Tuning an antibody Fv against an actinomycete GrpE protein

This site on GrpE from Actinomycetes posed a problem of mixed chemistry. Acidic and basic side chains lay close together, interspersed with hydrophobic groups and exposed backbone across helix, strand and loop. An antibody had to complement one charge without being repelled by its neighbour, and cover nonpolar surface without stranding polar groups. Every structure and every effect on binding described here was predicted by computation, and none was measured.

The target sequence was: MASDTGVETIAGELLDQALAERRALVQLCLYALDRARSSGVVERLEEGLAGIGVTALRPDGERFDPSRHEAGGTVPTEDPSLDGVVAETEVVGFADRGRTLRAPVVTVYTAR

The starting Fv was: VH: QVQLVQSGAEVKKPGASVKVSCKASGYILDDYVMHWVRQAPGQGLEWMGRIAPARGKTKYAPRLQDRVTMTRDTSTSTVYMELSSLRSEDTAVYYCARFLTSKPVYWGQGTTVTVSS VL: DVVMTQSPLSLPVTLGQPASISCKSSQSSGSIIWVLLLNWFQQRPGQSPRRLIYEASKRDSGVPDRFSGSGSGTDFTLKISRVEAEDVGVYYCMQMAEIPYTFGQGTRLEIK

A model of the two together, with the target as the first chain:
């Protein structure tokens, strides 16, 4: 009778290796995406990443959340309903199946 | 361990330029905004600007924007701050700092720039 | 530019006694972003600054619980419940709500 412990250990090591390699490839894709000059290349990379559960975070129009967003600047507004709302995403963030890989860097509206 | 290591002290004449480097280790440079802050002798802190290294996007303090340029080299995990048309009031310690609103903050050790005639 | 005004500028304190530092913003918009992007820094003699407080009241990692921040609108306070010898240094508030981001003038804390 084969030991389940031995089989589970080997399977766990192979899974750990696969996850590490996946993580490395995701980071390479983010590096390429950040440097791409073509909107078509950006779209293709984002679609491929989304297909494996790595989603772009562009919180334009959402409320600024300092636990999930990085403030890169502010812009004044005369519309009080926009106070604390993300005006623009300067650097796109990414999450991997809900876990933030990098927070987006955003500009936030400030009401007068 | 996150570490920001800056280039060494500089002595410059008025009208010259200085380029200070800040080498990052222990994290991926592209993931975090880098700020530059200076401190004249015996004075408080002055924010100069920041760079988002992933795409090289910058924001500068308006009174410095005609003279300051911030760049990065992601292959060496280094950001640079260049200040041109130096004046005696530019004598200061120059810091790079990685800070995000809710994430740990790290500062470089500082670079002394002395501008004297 | 938003001016951050600290008081006092010099703060001699008896060891073990409380200390309180005020920071007032010249901006009066009432925007929530001023609270969300208000920071306190400590600079010990000969050292780089370190952040103590973010979001006006949240302690940064590794900051002792004798430090607390509070405030809203334009008025912010840093308190040290019992001053220790290691607390000697200059304290700065900083706003990151409006470019250029600005620091207060600094409050020099000394043991008398």
């Amino acid at each position: 009778m084969a030991s389940d412990t031995g089989v589970e250990t080997i399977a766990g090591e192979l899974l750990d290796q696969a996850l590490a390699e996946r993580r490395a490839l995701v980071q390479l894709c983010l590096y390429a995406l950040d440097r791409a000059r073509s909107s078509g290349v950006v779209e293709r990379l984002e679609e491929g990443l989304a297909g494996i559960g790595v989603t772009a975070l562009r919180p334009d129009g959402e409320r600024f959340d300092p636990s999930r967003h990085e403030a890169g600047g502010t812009v004044p507004t005369e519309d009080p309903s926009l106070d604390g709302v993300v005006a623009e995403t300067e650097v796109v963030g990414f999450a991997d199946r809900g876990r933030t890989l990098r927070a987006p860097v955003v500009t936030v509206y400030t009401a007068r | 361990q996150v570490q920001l290591v800056q280039s060494g002290a500089e002595v410059k004449k008025p009208g010259a330029s200085v380029k200070v480097s800040c080498k990052a280790s222990g994290y991926i440079l592209d993931d975090y905004v880098m700020h530059w802050v200076r401190q004249a002798p015996g004075q408080g802190l002055e924010w100069m600007g920041r760079i988002a290294p992933a795409r090289g996007k910058t924001k500068y303090a308006p009174r410095l924007q005609d003279r300051v340029t911030m760049t990065r080299d992601t292959s060496t995990s280094t950001v640079y701050m260049e200040l041109s048309s130096l004046r005696s009031e530019d004598t200061a310690v120059y810091y790079c700092a990685r800070f995000l609103t809710s994430k740990p903050v790290y500062w470089g050790q500082g670079t002394t720039v002395t501008v004297s005639s | 530019d938003v001016v951050m005004t600290q008081s006092p500028l010099s703060l001699p304190v008896t060891l073990g006694q409380p200390a309180s530092i005020s920071c007032k913003s010249s901006q009066s918009s009432g925007s929530i972003i001023w609270v969300l992007l208000l920071n306190w820094f400590q600079q010990r003699p000969g050292q780089s600054p370190r952040r103590l407080i973010y979001e006006a009241s949240k302690r940064d990692s590794g900051v002792p619980d004798r430090f607390s921040g509070s405030g809203s609108g334009t008025d912010f306070t840093l308190k040290i419940s019992r001053v220790e010898a290691e607390d000697v240094g200059v304290y700065y508030c900083m706003q990151m709500a409006e470019i250029p981001y600005t620091f207060g003038q600094g409050t020099r804390l000394e043991i008398k």

Antibody residues are labelled heavy or light and numbered sequentially along each chain, without an antibody numbering scheme.

The first candidate, heavy R50->K + light S31->K, was predicted to be damaging relative to the start. Heavy R50, in CDR-H2, had formed a salt bridge with target E90 and a hydrogen bond to the backbone of target G72. Light S31, in CDR-L1, had hydrogen-bonded to target D83. Lysine retains the charge of arginine but lacks its broad, branched array of hydrogen-bond donors, and it is far longer than serine. Either change could have mattered, but the complex could not be modelled reliably, so the new contacts were unknown.

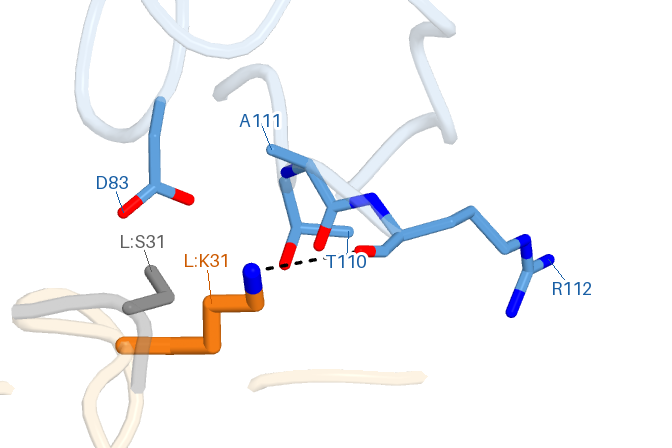
Light S31->K near target D83, T110, A111 and R112, with the old side chain in gray, the new one in orange and target residues in blue. Each close-up shows one of several predicted models, with close polar atoms joined by dashes; only those that persist from model to model count as bonds in the text.

Light S31->N, made alone on the starting design, was also predicted to be damaging. Again no trustworthy pose emerged to show what became of the hydrogen bond to target D83. Asparagine can donate such a bond, so polarity alone seemed insufficient, and its extra bulk may have fitted poorly. The start remained the best design so far.

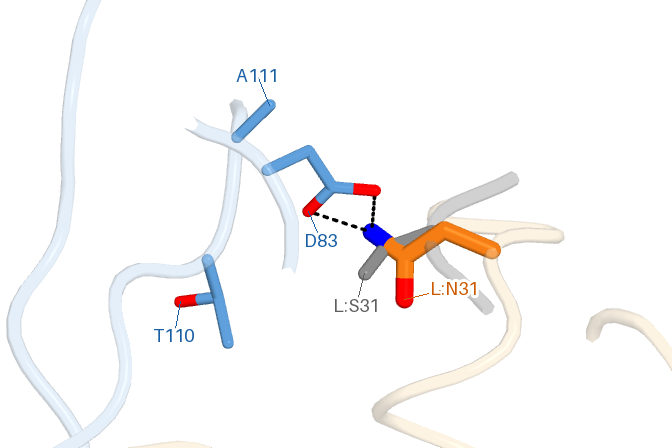
Light S31->N beside target D83, T110 and A111.

Heavy L100->T + light S29->R was predicted to be strongly advantageous. In CDR-H3, heavy L100 had rested against target E70, whereas the smaller threonine hardly reached it. In CDR-L1, light S29 had hydrogen-bonded to the backbone of target A111, and the arginine instead lay against target R112. Elsewhere, heavy K57 gained packing with target E90, and heavy T74 with target Y31. Withdrawing a greasy side chain from a carboxylate may have helped, as may the added packing, but neither edit could be credited separately. Both were carried forward.

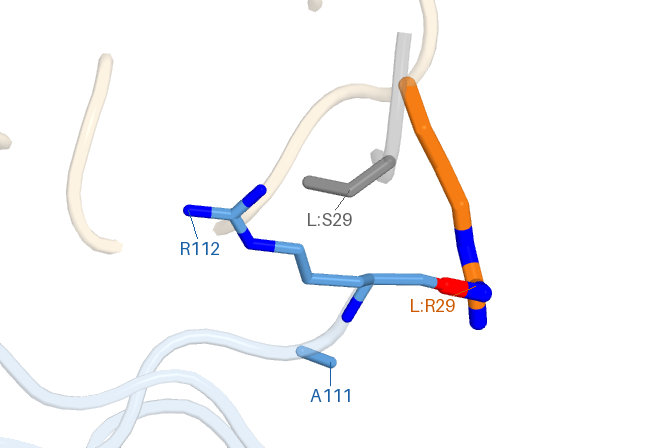
Light S29->R with target A111 and R112.

Against this new best design so far, heavy I28->S + light R29->W was predicted to be damaging. Heavy I28, in CDR-H1, had packed against the helical target residue Q27, which serine only grazed. Tryptophan at light 29 still lay against target R112, and light I33 gained contact with target F64. The lost packing on the helix was a plausible cost, although the bulky indole could also have been responsible. Neither edit was kept.

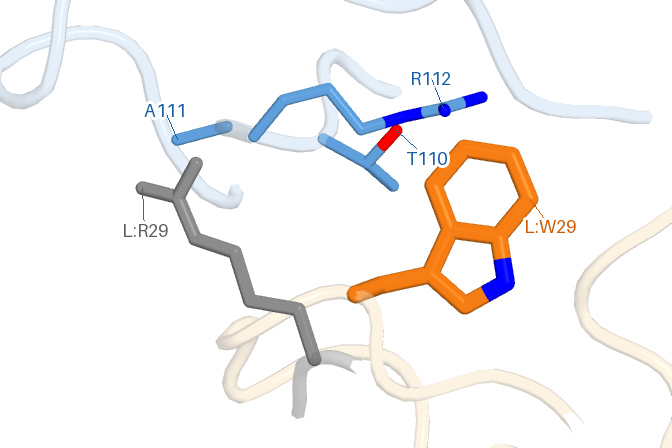
Light R29->W near target T110, A111 and R112, with the old binder laid onto the new pose.

The next candidate, light L36->I + light E98->L, was predicted to be tolerated, with essentially no change. At framework position light 36, isoleucine covered target F64 and P66 just as leucine had, suggesting that this hydrophobic patch accepted either shape. In CDR-L3, light 98 only brushed target T74 as either glutamate or leucine, which may explain why losing its charge made little difference. The best design so far stood.

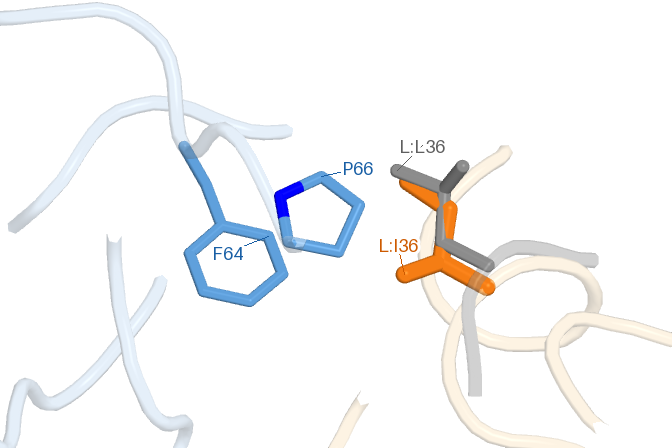
Light L36->I against target F64 and P66.

Heavy I28->M was likewise predicted to be neutral. Methionine preserved the packing on target Q27, while elsewhere heavy R55 lost its hydrogen bond to the backbone of target D34. Read alongside the serine candidate, this suggested that a sizeable nonpolar side chain served at heavy 28, whether branched or not. Isoleucine was retained.

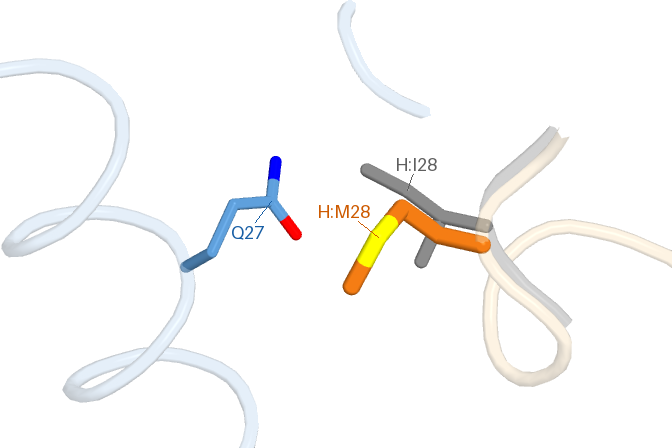
Heavy I28->M next to target Q27.

For heavy D30->E, the predicted effect was severely damaging. The CDR-H1 aspartate had formed a salt bridge with target R35 while sitting near the like charge of target D34. Glutamate kept the salt bridge, but heavy T74 no longer packed against target Y31. One inference was that accommodating an extra methylene shifted the antibody against the helix. An edit that conserves charge can still disturb geometry, and this one was dropped.

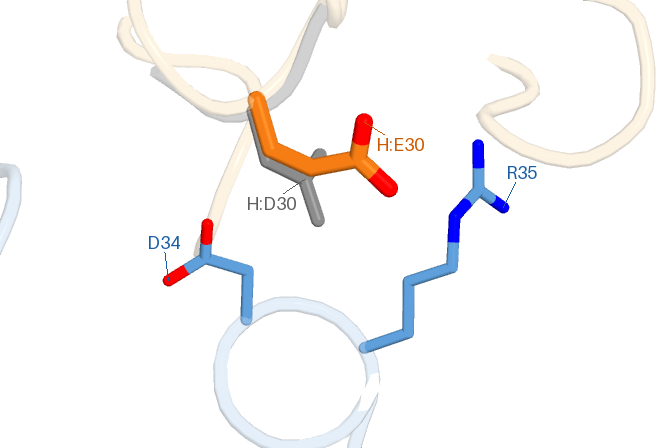
Heavy D30->E with target D34 and R35, the old binder superimposed on the new pose.

Heavy P53->Y + light A97->Q was predicted to be highly damaging as well. Heavy P53, in CDR-H2, had made only glancing contact with target R35, and light A97, in CDR-L3, had hydrogen-bonded through its backbone to target T74. Both replacements added bulk, and removing proline can loosen a loop. With no dependable pose, however, contacts could not explain the result. The pair was set aside.

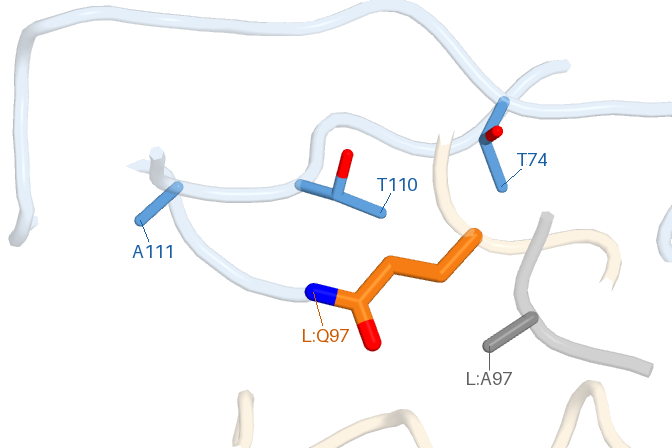
Light A97->Q near target T74, T110 and A111.

Heavy S102->T + light W34->S was predicted to be tolerated, without a gain. In CDR-H3, threonine maintained the serine's hydrogen bond to the backbone of target P66 and added packing on that proline. Light 34 had no persistent target contact before or after. The hydrogen bond from light S31 to target D83 disappeared, hinting that the earlier trouble at light 31 involved more than losing that bond. Neither edit was adopted.

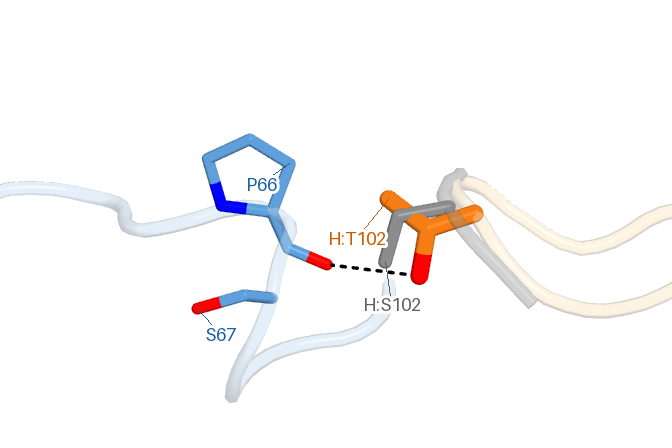
Heavy S102->T beside target P66 and S67.

The prediction for heavy D30->Y + light S31->K was strongly damaging. Tyrosine leaned on target D34 but gave up the salt bridge to target R35, while lysine scarcely met target D83, the serine's former partner. Packing was also lost between heavy K57 and target E90, heavy T74 and target Y31, and light I33 and target G84. Such scattered losses suggested a broad disturbance of the fit. Both positions had already appeared sensitive to single edits, so either could have contributed, and both stayed as they were.

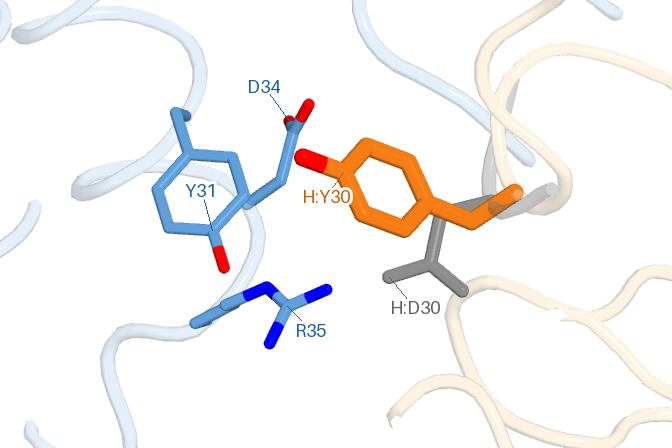
Heavy D30->Y with target Y31, D34 and R35, the old binder overlaid on the new pose.

Heavy D31->N was predicted to be advantageous. The CDR-H1 aspartate had packed against target R102. Asparagine kept that contact and added a hydrogen bond to the backbone of target L101, while heavy R50 gained packing on target G72. An amide is about the size of a carboxylate but can donate hydrogen bonds as well as accept them, which probably suited the exposed backbone of this strand. Despite the nearby arginine, the aspartate had formed no salt bridge to lose. The edit joined the best design so far.

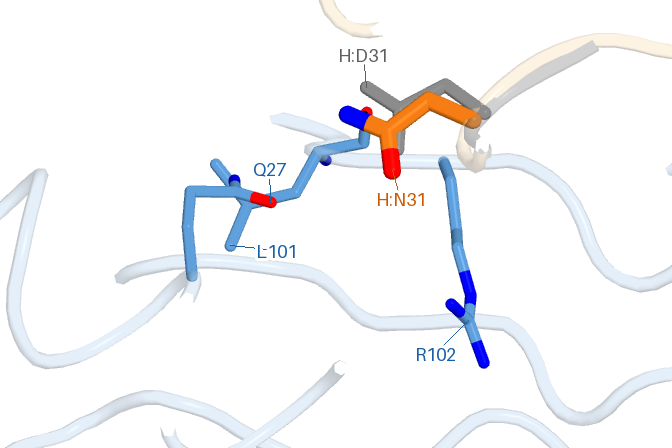
Heavy D31->N among target Q27, L101 and R102.

On that background, heavy S102->N was predicted to be neutral. The hydrogen bond to the backbone of target P66 gave way to packing against target P66 and S67. Candidates with serine, threonine and asparagine had thus fared similarly, suggesting that this position accepted several compact polar residues. Serine stayed.

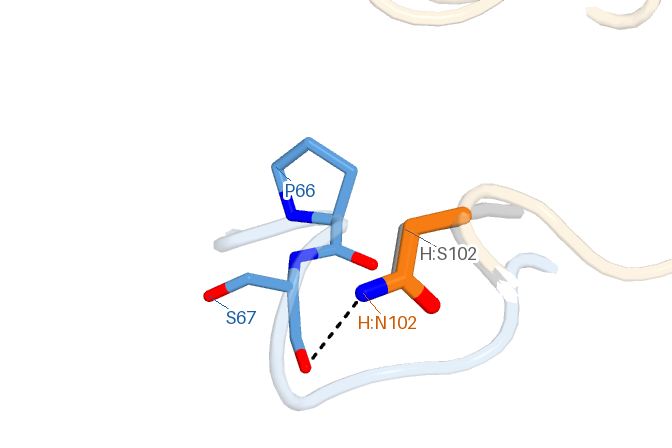
Heavy S102->N alongside target P66 and S67.

Heavy K57->I + heavy F99->L was predicted to be advantageous. In CDR-H2, isoleucine packed against target E90 as lysine had, and in CDR-H3, leucine skimmed target E70 as phenylalanine had. The differences lay elsewhere. Heavy R55 gained a hydrogen bond to the backbone of target E90 and packing on target V91, and heavy K59 gained a hydrogen bond to the backbone of target G72. Light R29 lost its contact with target R112, which also separated two positive charges. The edits may have let neighbouring residues settle more favorably, though their separate roles were unresolved. Both were carried forward.

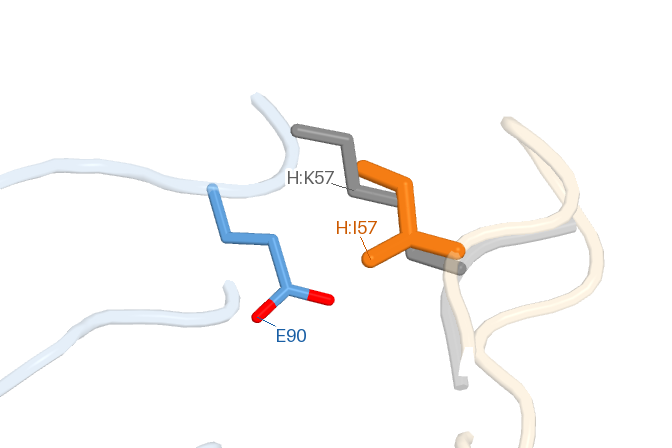
Heavy K57->I next to target E90.

Heavy D30->Q + heavy K103->T was predicted to be damaging. Glutamine lost the salt bridge to target R35 and made only faint contact with target Q27 and R102. In CDR-H3, heavy K103 had hydrogen-bonded to the backbone of target S67, whereas threonine found no lasting partner. Heavy A54 also came away from target D34, and heavy T74 lost both its packing on target Y31 and its hydrogen bond to target R35. The losses along the helix echoed the other heavy 30 candidates, although the second edit could have shared the blame. Neither was kept.

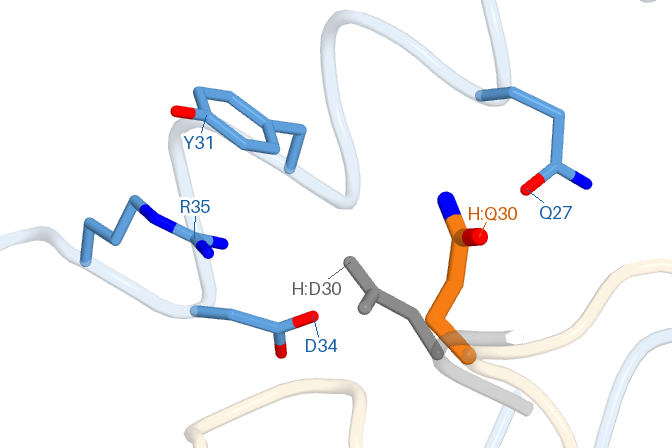
Heavy D30->Q near target Q27, Y31, D34 and R35.

The best design overall carried heavy D31->N + heavy K57->I + heavy F99->L + heavy L100->T + light S29->R. Together these edits were predicted to be strongly advantageous over the start, and the interface was modelled with confidence.

Its sequence was: VH: QVQLVQSGAEVKKPGASVKVSCKASGYILDNYVMHWVRQAPGQGLEWMGRIAPARGITKYAPRLQDRVTMTRDTSTSTVYMELSSLRSEDTAVYYCARLTTSKPVYWGQGTTVTVSS VL: DVVMTQSPLSLPVTLGQPASISCKSSQSRGSIIWVLLLNWFQQRPGQSPRRLIYEASKRDSGVPDRFSGSGSGTDFTLKISRVEAEDVGVYYCMQMAEIPYTFGQGTRLEIK

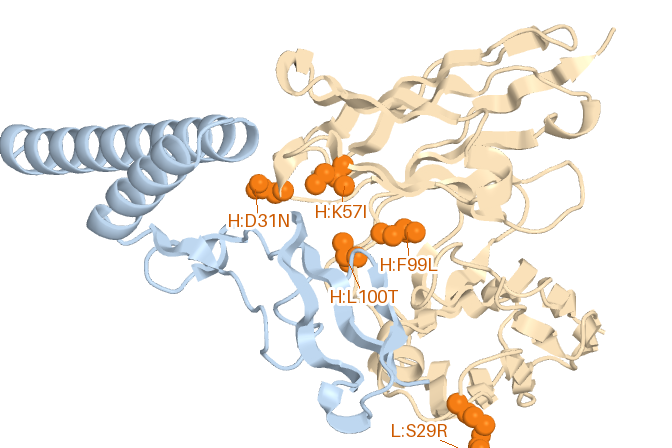
The whole final complex, with the target in pale blue, the binder in pale orange and side chains that differ from the start as orange spheres.

At the target's helical patch, the predictions favored aspartate at heavy 30, paired with target R35 and supported by heavy A54 and heavy T74, with isoleucine or methionine at heavy 28 against target Q27. Along the strands and loops, they favored partners for exposed backbone: a neutral amide at heavy 31, and hydrogen bonds from heavy R50, R55 and K59, with heavy R50 also pairing with target E90. Heavy T101 and the aliphatic light L36 and L37 covered the patch around target F64 and P66, while light I33 covered target V108 and T110. Near target D83, a small serine at light 31 was preferred.

The predictions also favored heavy T100 with light R29, and heavy I57 with heavy L99, though only as pairs, and they left some freedom at heavy 102 and light 34, 36 and 98. They argued against lengthening or neutralizing heavy D30 and against enlarging light S31. More tentatively, because the edits came paired, they discouraged shrinking heavy I28, placing tryptophan at light 29, replacing heavy R50 or K103, and adding bulk at heavy 53 or light 97.